Target (ABM domain-containing protein): MAIEIVIFRLQEEVTRADFLAAVDETTALLKTQTGFLSRTVSQAESGEWIDILTWESIEAAKAAAAVFQTDAAGKRFSAYLDPQLIQVFYTEAVVEASASK

Starting design (92-residue minibinder): NMEGLTPEEREALLQAAQRLRQKIAAEMRQKYRAVEDEELREFILSLLRKSLDAYNDAIEDDEADPFEVMDYMIELYEQFLERVEEFEEEEQ

Modelled complex:
């Protein structure tokens, strides 16, 4: 299982409603991609947004990223982010633990 | 000349328009964060939003002319510079 982590801030002209609509639109795109497992978008108390995606593999995550970059929905989403503050990590899960039931 | 553009060349020019928009927006945003005057802040936000909307419209329109998009970004930047100069003169 691969974990993609994107940390960013929004540009000042972008409303929360615009951004959340772009999240919905791009989630629909991501659900069509091979190996997509989940997406969680959250906002830190400091104001940063954190987009956490899980994929079957790093290769699946990177293939989806290529599609995302060419698709209009992905381009719109990306235009809302402050490009100077974007951090992207592609990781492989080393330890996975969950609450039993 | 739109007749001379392949789909790949058109896409590359739209990416160039986005990079231009991002550079202009960074400068406008720096000023927005530095000023307290609400009228100037609202004006800068309107230019930032217009530039963002123009890019979003262009990526949805297969017939958008990327040179016209870039010209529009430059026009917005010129409006920004003119308004800031006027504001700073009034502040004097």
């Amino acid at each position: 299982m691969a974990i993609e982590i994107v940390i960013f801030r929004l540009q000042e002209e972008v409303t929360r409603a615009d951004f959340l609509a772009a999240v919905d639109e791009t989630t629909a795109l991501l659900k069509t991609q091979t190996g997509f497992l989940s997406r969680t978008v959250s906002q830190a108390e400091s104001g940063e947004w954190i987009d956490i995606l899980t994929w079957e593999s790093i290769e699946a995550a990177k293939a989806a990223a290529a599609v995302f970059q060419t698709d209009a929905a992905g381009k719109r989403f990306s235009a809302y982010l402050d490009p100077q503050l974007i951090q992207v990590f592609y990781t492989e899960a080393v330890v996975e633990a969950s609450a039993s039931k | 000349n739109m007749e001379g553009l392949t789909p790949e060349e058109r896409e590359a020019l739209l990416q160039a328009a986005q990079r231009l928009r991002q550079k202009i927006a960074a400068e406008m945003r720096q000023k927005y964060r530095a000023v307290e005057d609400e009228e100037l802040r609202e004006f800068i936000l309107s230019l930032l939003r217009k530039s963002l909307d123009a890019y979003n419209d262009a990526i949805e329109d297969d017939e958008a002319d990327p040179f016209e998009v870039m010209d529009y970004m430059i026009e917005l930047y010129e409006q920004f510079l003119e308004r800031v100069e006027e504001f700073e003169e009034e502040e004097q």

The site combined an acidic target loop around Q11, E12 and E13 with nearby target D18, a target helix bearing K75, R76, A79 and Y80, and target D82 just beyond it. Below, residues belong to the binder unless marked as the target's. All structures and binding outcomes were computational predictions, not measurements.

In helix 1 of the starting design, R21, R29 and R33 formed salt bridges with the acidic loop, R33 also reached target D82, Y32 lay against target E12, and E11 paired with target K75. In helix 2, L45 and L48 rested on the same loop, R49 engaged target E13 and D18, and L52, Y55, N56 and I59 lined the target helix. In the following binder loop, E60 paired with target R76 but sat near the like charge of target E25. Each variant was compared with its parent, the best design up to that point.

## Variant 1: N56R, P66I, F87H

With N56R, P66I and F87H, the predicted interaction became much stronger than in the starting design. N56 had only rested against target R76. The longer, positively charged R56 kept that contact, formed a salt bridge with target D18, and both packed against and hydrogen-bonded to target Y80. R21 also gained hydrogen bonds to target Q11 and the backbone of target A79. Positions 66 and 87, in helix 3, made no persistent target contact, so N56R was the likeliest contributor, although it was not isolated. All three substitutions were carried forward.

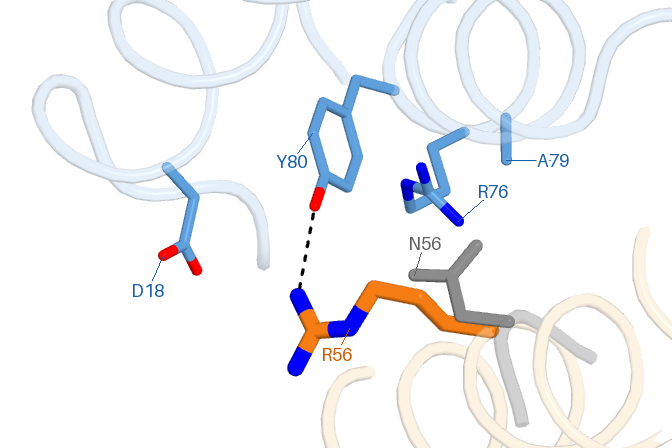
N56R beside target D18, R76, A79 and Y80, with the old side chain in gray, the new one in orange and target residues in blue. Each close-up shows one of several predicted models, with close polar atoms joined by dashes; the discussion ignores those that don't recur across predictions.

## Variant 2: Q18F, R49L

Q18F and R49L sharply reduced predicted binding, and the binder could not be placed reliably. In the parent, Q18 grazed target A79, while R49 paired with target D18 and hydrogen-bonded to the backbone of target E13. A leucine side chain can supply neither polar bond, a plausible cause, though the bulky F18 may have contributed. The parent was retained.

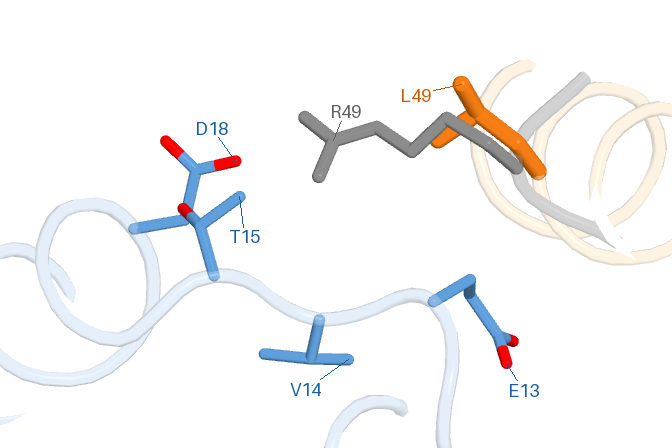
R49L beside target E13, V14, T15 and D18.

## Variant 3: L5Y, Q18N, E60D

The L5Y, Q18N and E60D variant was predicted to be an improvement. The shorter D60 kept the salt bridge with target R76 but no longer packed against it. N18 gave up a marginal contact with target A79, loop position 5 stayed off the interface, and R21 lost its salt bridge with target E13. These contacts did not explain the gain. The variant became the parent.

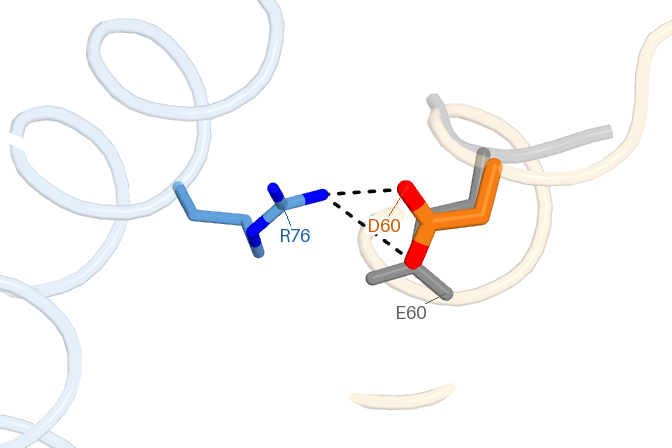
E60D beside target R76.

## Variant 4: L14V, R29E

Evaluated in silico, L14V with R29E was a large downgrade, yielding no dependable bound arrangement. R29 had hydrogen-bonded to target Q11 and formed salt bridges with target E12 and E13, whereas L14 only brushed target K75. A glutamate facing two target acids, with no compensating positive charge added, probably repelled the loop. Neither substitution was kept.

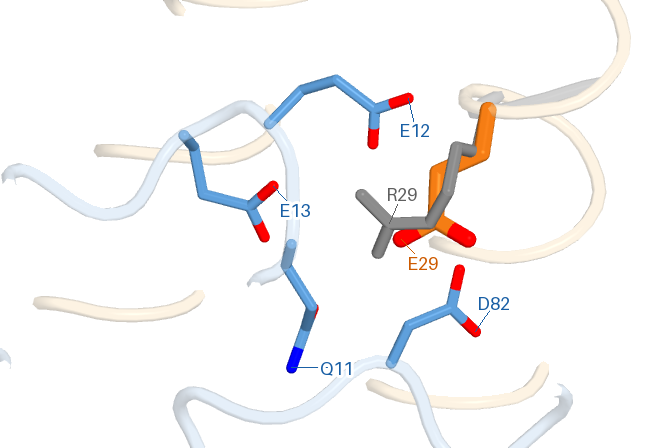
R29E, laid onto the parent's pose, beside target Q11, E12, E13 and D82.

## Variant 5: E11K, L45I

With E11K and L45I, the modelled interaction lost strength. I45 still lay against target E12 and E13, as leucine had. K11, however, replaced a salt bridge to target K75 with a meeting of like charges. R56 also lost its pairing with target D18 and sat near the positive charge of target R76, hydrogen-bonding to that residue's backbone. Poorer charge matching seemed the likelier explanation, and the parent stood.

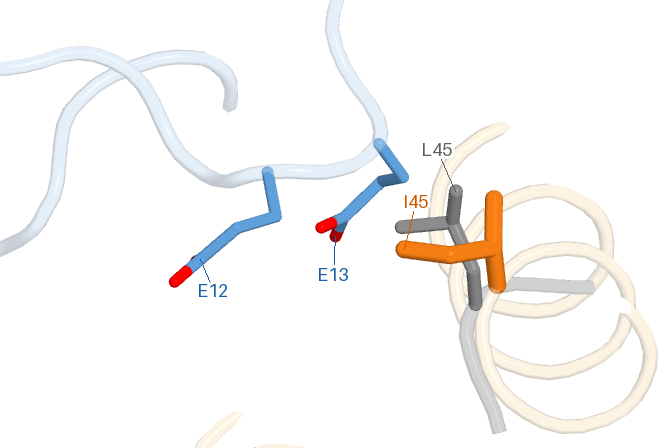
L45I beside target E12 and E13.

## Variant 6: A17L, N18Q, S51A, R56N

Together, A17L, N18Q, S51A and R56N reduced predicted binding. Positions 17 and 51 had no lasting target contact, and Q18 only skimmed target A79. N56 still touched target R76 but lost the arginine's interactions with target D18 and Y80, which suggested that reach and positive charge mattered there. The variant was discarded.

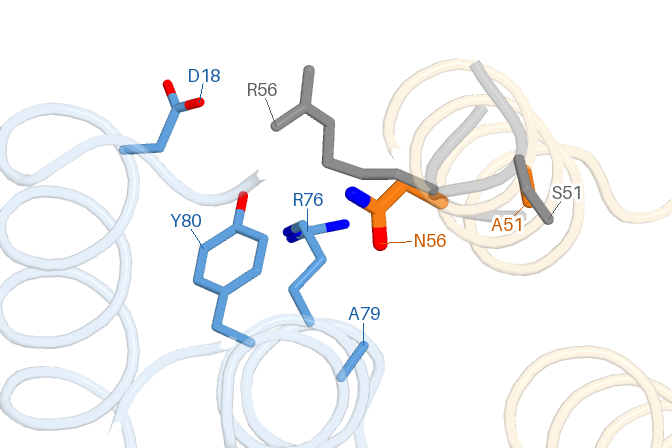
R56N and S51A with target D18, R76, A79 and Y80.

## Variant 7: E11W, I59V

The E11W and I59V variant was predicted to be a large step backward, and its placement was uncertain. Tryptophan removed the charge that had paired with target K75. Valine shortened the side chain that had covered target A72, K75 and R76. Either change, or both, could have loosened the hold on this helix, and neither was kept.

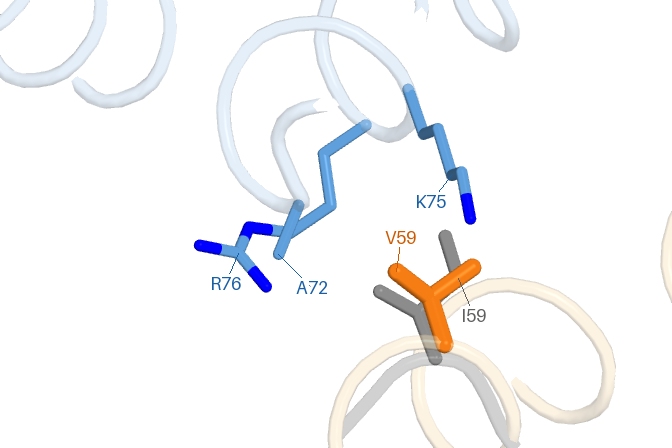
I59V beside target A72, K75 and R76.

## Variant 8: L14Y, Y32W, D60E

In silico, L14Y, Y32W and D60E amounted to a marked downgrade. Y14 lost a faint contact with target K75, and R29 stopped packing against target Q11. Yet W32 still lay on target E12, and E60 kept the salt bridge with target R76 while adding packing. These modest differences did not account for so large a loss. The parent was retained.

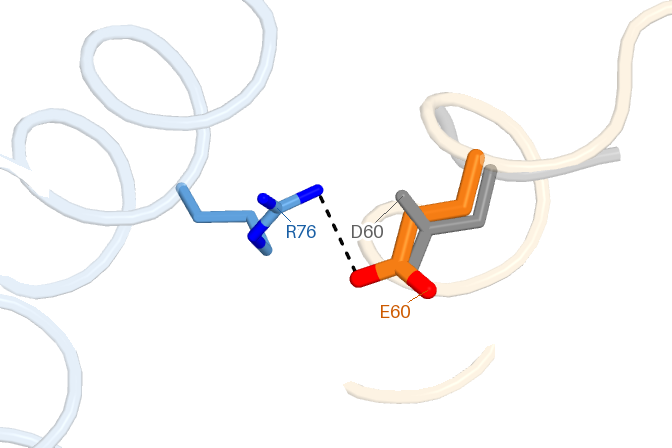
D60E beside target R76.

## Variant 9: Y5L, R56N, D60E, I66P

The reversions Y5L, R56N, D60E and I66P greatly weakened the predicted interaction. N56 again lacked the bonds to target D18 and Y80, and the longer E60, though still paired with target R76, approached the negative charge of target E25. Packing of R49 against target E13 and of I59 against target A72 also disappeared. Positions 5 and 66 stayed off the interface, making 56 and 60 the more probable causes. None of the reversions was adopted.

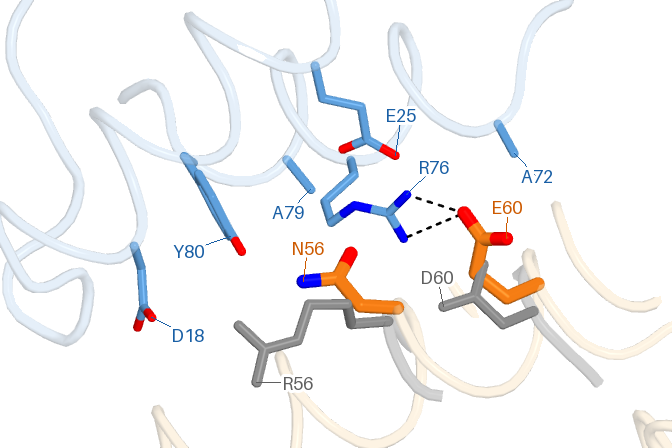
R56N and D60E with target D18, E25, A72, R76, A79 and Y80.

## Variant 10: L13A, K50R

L13A and K50R boosted predicted binding. Neither position 13, in helix 1, nor position 50, in helix 2, consistently touched the target before or after. The only new contact was D60 settling against target A72, so the benefit was presumably indirect. Both substitutions were carried forward.

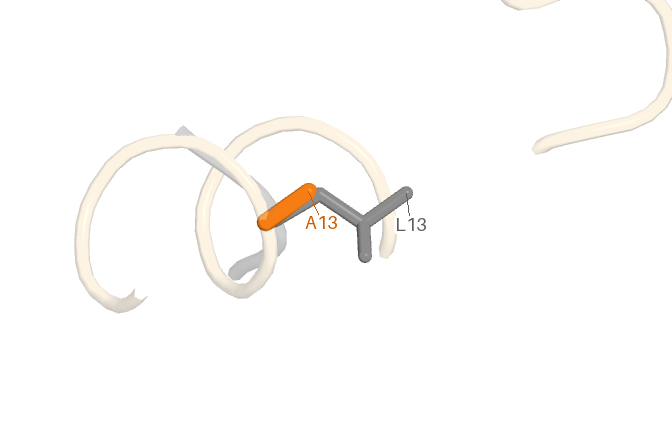
L13A, with no target residue near enough to be drawn.

## Variant 11: A25G, E42R, D62P, A64I

The A25G, E42R, D62P and A64I variant was computed to be an improvement. None of these positions, in helix 1, helix 2 and the following loop, made a stable target contact. Elsewhere, L14 packed against target K75, and a hydrogen bond to target Q11 passed from R29 to R21. A less negative binder may have suited the site's acidic residues, but the contacts established no cause. The variant became the parent.

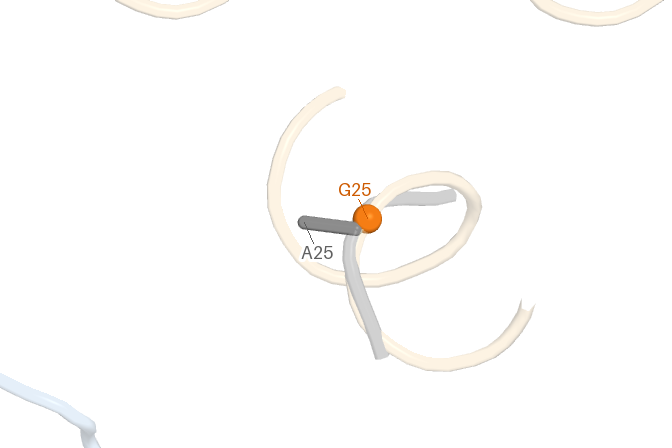
A25G, with no target residue close enough to appear.

## Variant 12: L14F, R21Y, R29K, R56V

When modelled, L14F, R21Y, R29K and R56V gave a substantial downgrade. Y21 preserved the hydrogen bond to target Q11, but F14 only grazed target K75. K29 bonded to target Q11 and E13 while losing target E12, perhaps because lysine spans two acids less readily than arginine. V56 touched target R76 but could not replace the bonds to target D18 and Y80. The parent stood.

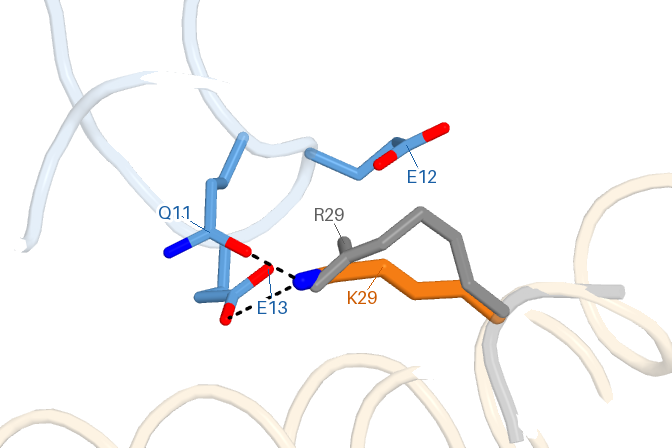
R29K beside target Q11, E12 and E13.

## Variant 13: R33H, L48A, R49S, D60G

R33H, L48A, R49S and D60G severely reduced predicted binding, leaving no well-defined complex. They removed the side chains that had formed salt bridges with target E12 and D82 (R33), target D18 (R49) and target R76 (D60), along with the leucine covering target E13. The loss could not be assigned to any one change, and all were discarded.

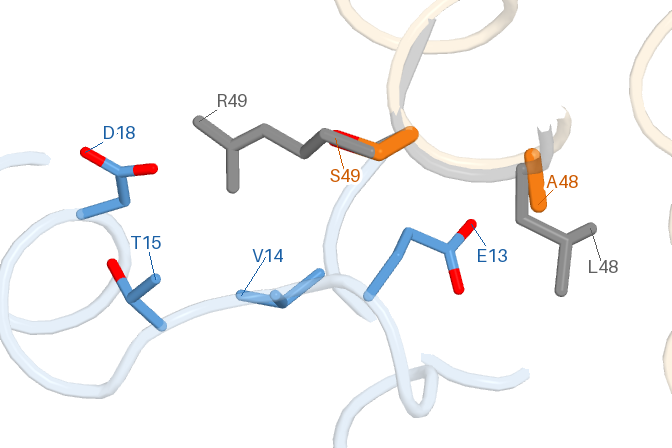
R49S and L48A, laid onto the parent's pose, with target E13, V14, T15 and D18.

## Variant 14: L14Y, Q15W, R21M, R49Y

The L14Y, Q15W, R21M and R49Y variant was predicted to be a major step backward and had no trustworthy binding geometry. Q15 had been off the interface, while L14 had rested on target K75. Methionine is a poor substitute for the R21 hydrogen bond to target Q11, and tyrosine lacks the charge that paired R49 with target D18. Added bulk apparently did not compensate. The parent was retained.

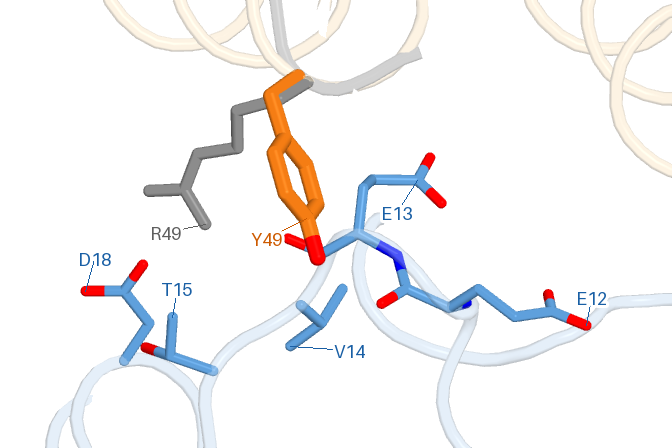
R49Y, laid onto the parent's pose, beside target E12, E13, V14, T15 and D18.

## Variant 15: L45S, L48F, D60N

With L45S, L48F and D60N, the computed interaction lost much of its strength, and the binder's position was unresolved. Both leucines had lain against the acidic target loop, where serine offers less surface and phenylalanine may have fitted poorly. N60 kept roughly the size of aspartate without its charge for target R76. None was kept.

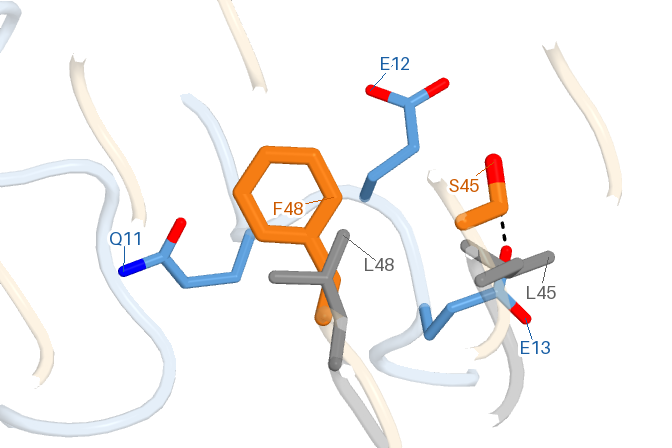
L45S and L48F with target Q11, E12 and E13.

## Variant 16: R49T, R56D, D60W

R49T, R56D and D60W strongly reduced predicted binding. T49 scarcely reached target E13 and D56 merely rested on target R76, so both salt bridges to target D18 were gone. W60 spread over target E25, A72 and A73 but forfeited the pairing with target R76. L52 and I59 also lost packing on the target helix. The new aromatic contacts, and a regained R21 salt bridge with target E13, seemingly could not offset these losses. The parent stood.

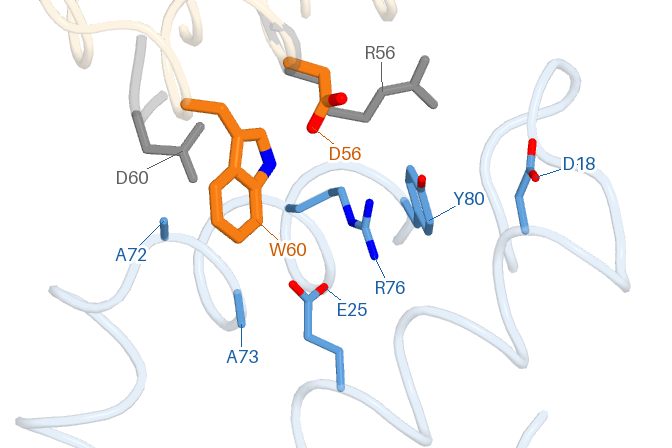
D60W and R56D with target D18, E25, A72, A73, R76 and Y80.

## Variant 17: L48Y, L52Y, D60Y

The L48Y, L52Y and D60Y variant was a large setback in the predictions, with no reliable docked arrangement. L48 had covered target E13, and L52 had nestled among target E13, A79 and Y80. Tyrosines may have crowded this central region, while Y60 removed the charge facing target R76. The variant was discarded.

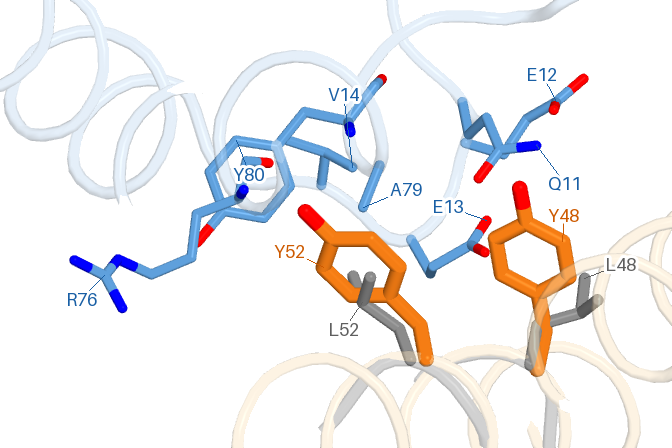
L52Y and L48Y, laid onto the parent's pose, with target residues including E12, E13, A79 and Y80.

## Variant 18: R29E, R33K, L45R, L48K

Assessed in silico, R29E, R33K, L45R and L48K were a downgrade. E29 lost its loop contacts and lay near the like charge of target D82, K33 disengaged, and R21 and Y32 released target Q11 and E12, respectively. However, R45 hydrogen-bonded to the backbone of target E12, and K48 formed salt bridges with target E12 and E13. This relocated positive charge may explain why the loss was milder than in variant 4, which also carried R29E, though on a different parent. The substitutions were not adopted.

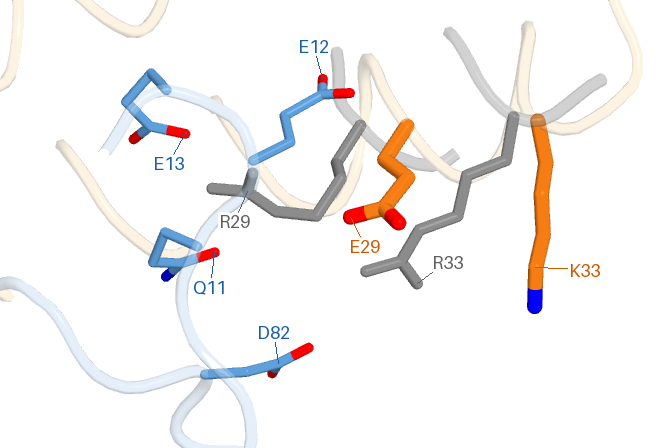
R29E and R33K with target Q11, E12, E13 and D82.

## Final design and target preferences

Variant 11 was the best overall, with a confidently modelled interface and much stronger predicted binding than the starting design. It carried L5Y, L13A, Q18N, A25G, E42R, K50R, N56R, E60D, D62P, A64I, P66I and F87H.

Final design: NMEGYTPEEREAALQAANRLRQKIGAEMRQKYRAVEDEELRRFILSLLRRSLDAYRDAIDDPEIDIFEVMDYMIELYEQFLERVEEHEEEEQ

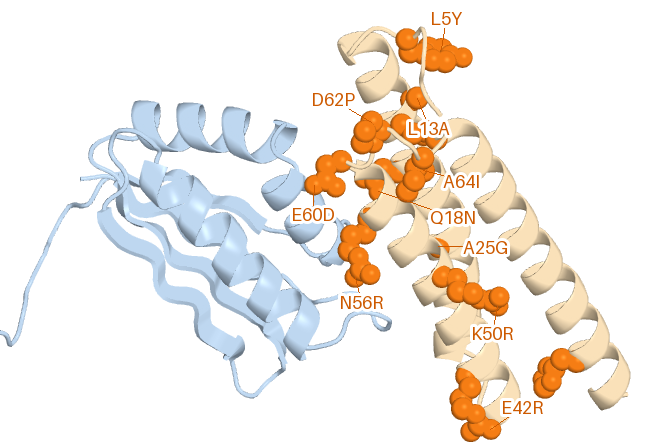
The final complex, with the target in pale blue, the binder in pale orange and side chains that differ from the start as orange spheres.

Because substitutions came in groups, preferences at single positions remained inferences. The predictions favored long, positive side chains facing the target's acids: R29 for target E12 and E13, R33 for target E12 and D82, and R49 and R56 for target D18, with R56 also engaging target Y80. R21 supplied a hydrogen bond to target Q11. Opposite the basic helix they favored acids, namely E11 for target K75 and the short D60 for target R76. Between these charges they favored medium-sized aliphatic residues at L14, L45, L48, L52 and I59, flanked by Y32 on target E12 and Y55 on target A79.

The predictions disfavored variants that reversed or removed these charges, shortened the arginines at 49 or 56, shrank the packing residues, or placed aromatics at 14, 48, 52 or 60. Some gains came from substitutions outside the interface, so such positions appeared worth varying while the charged and packing contacts were preserved.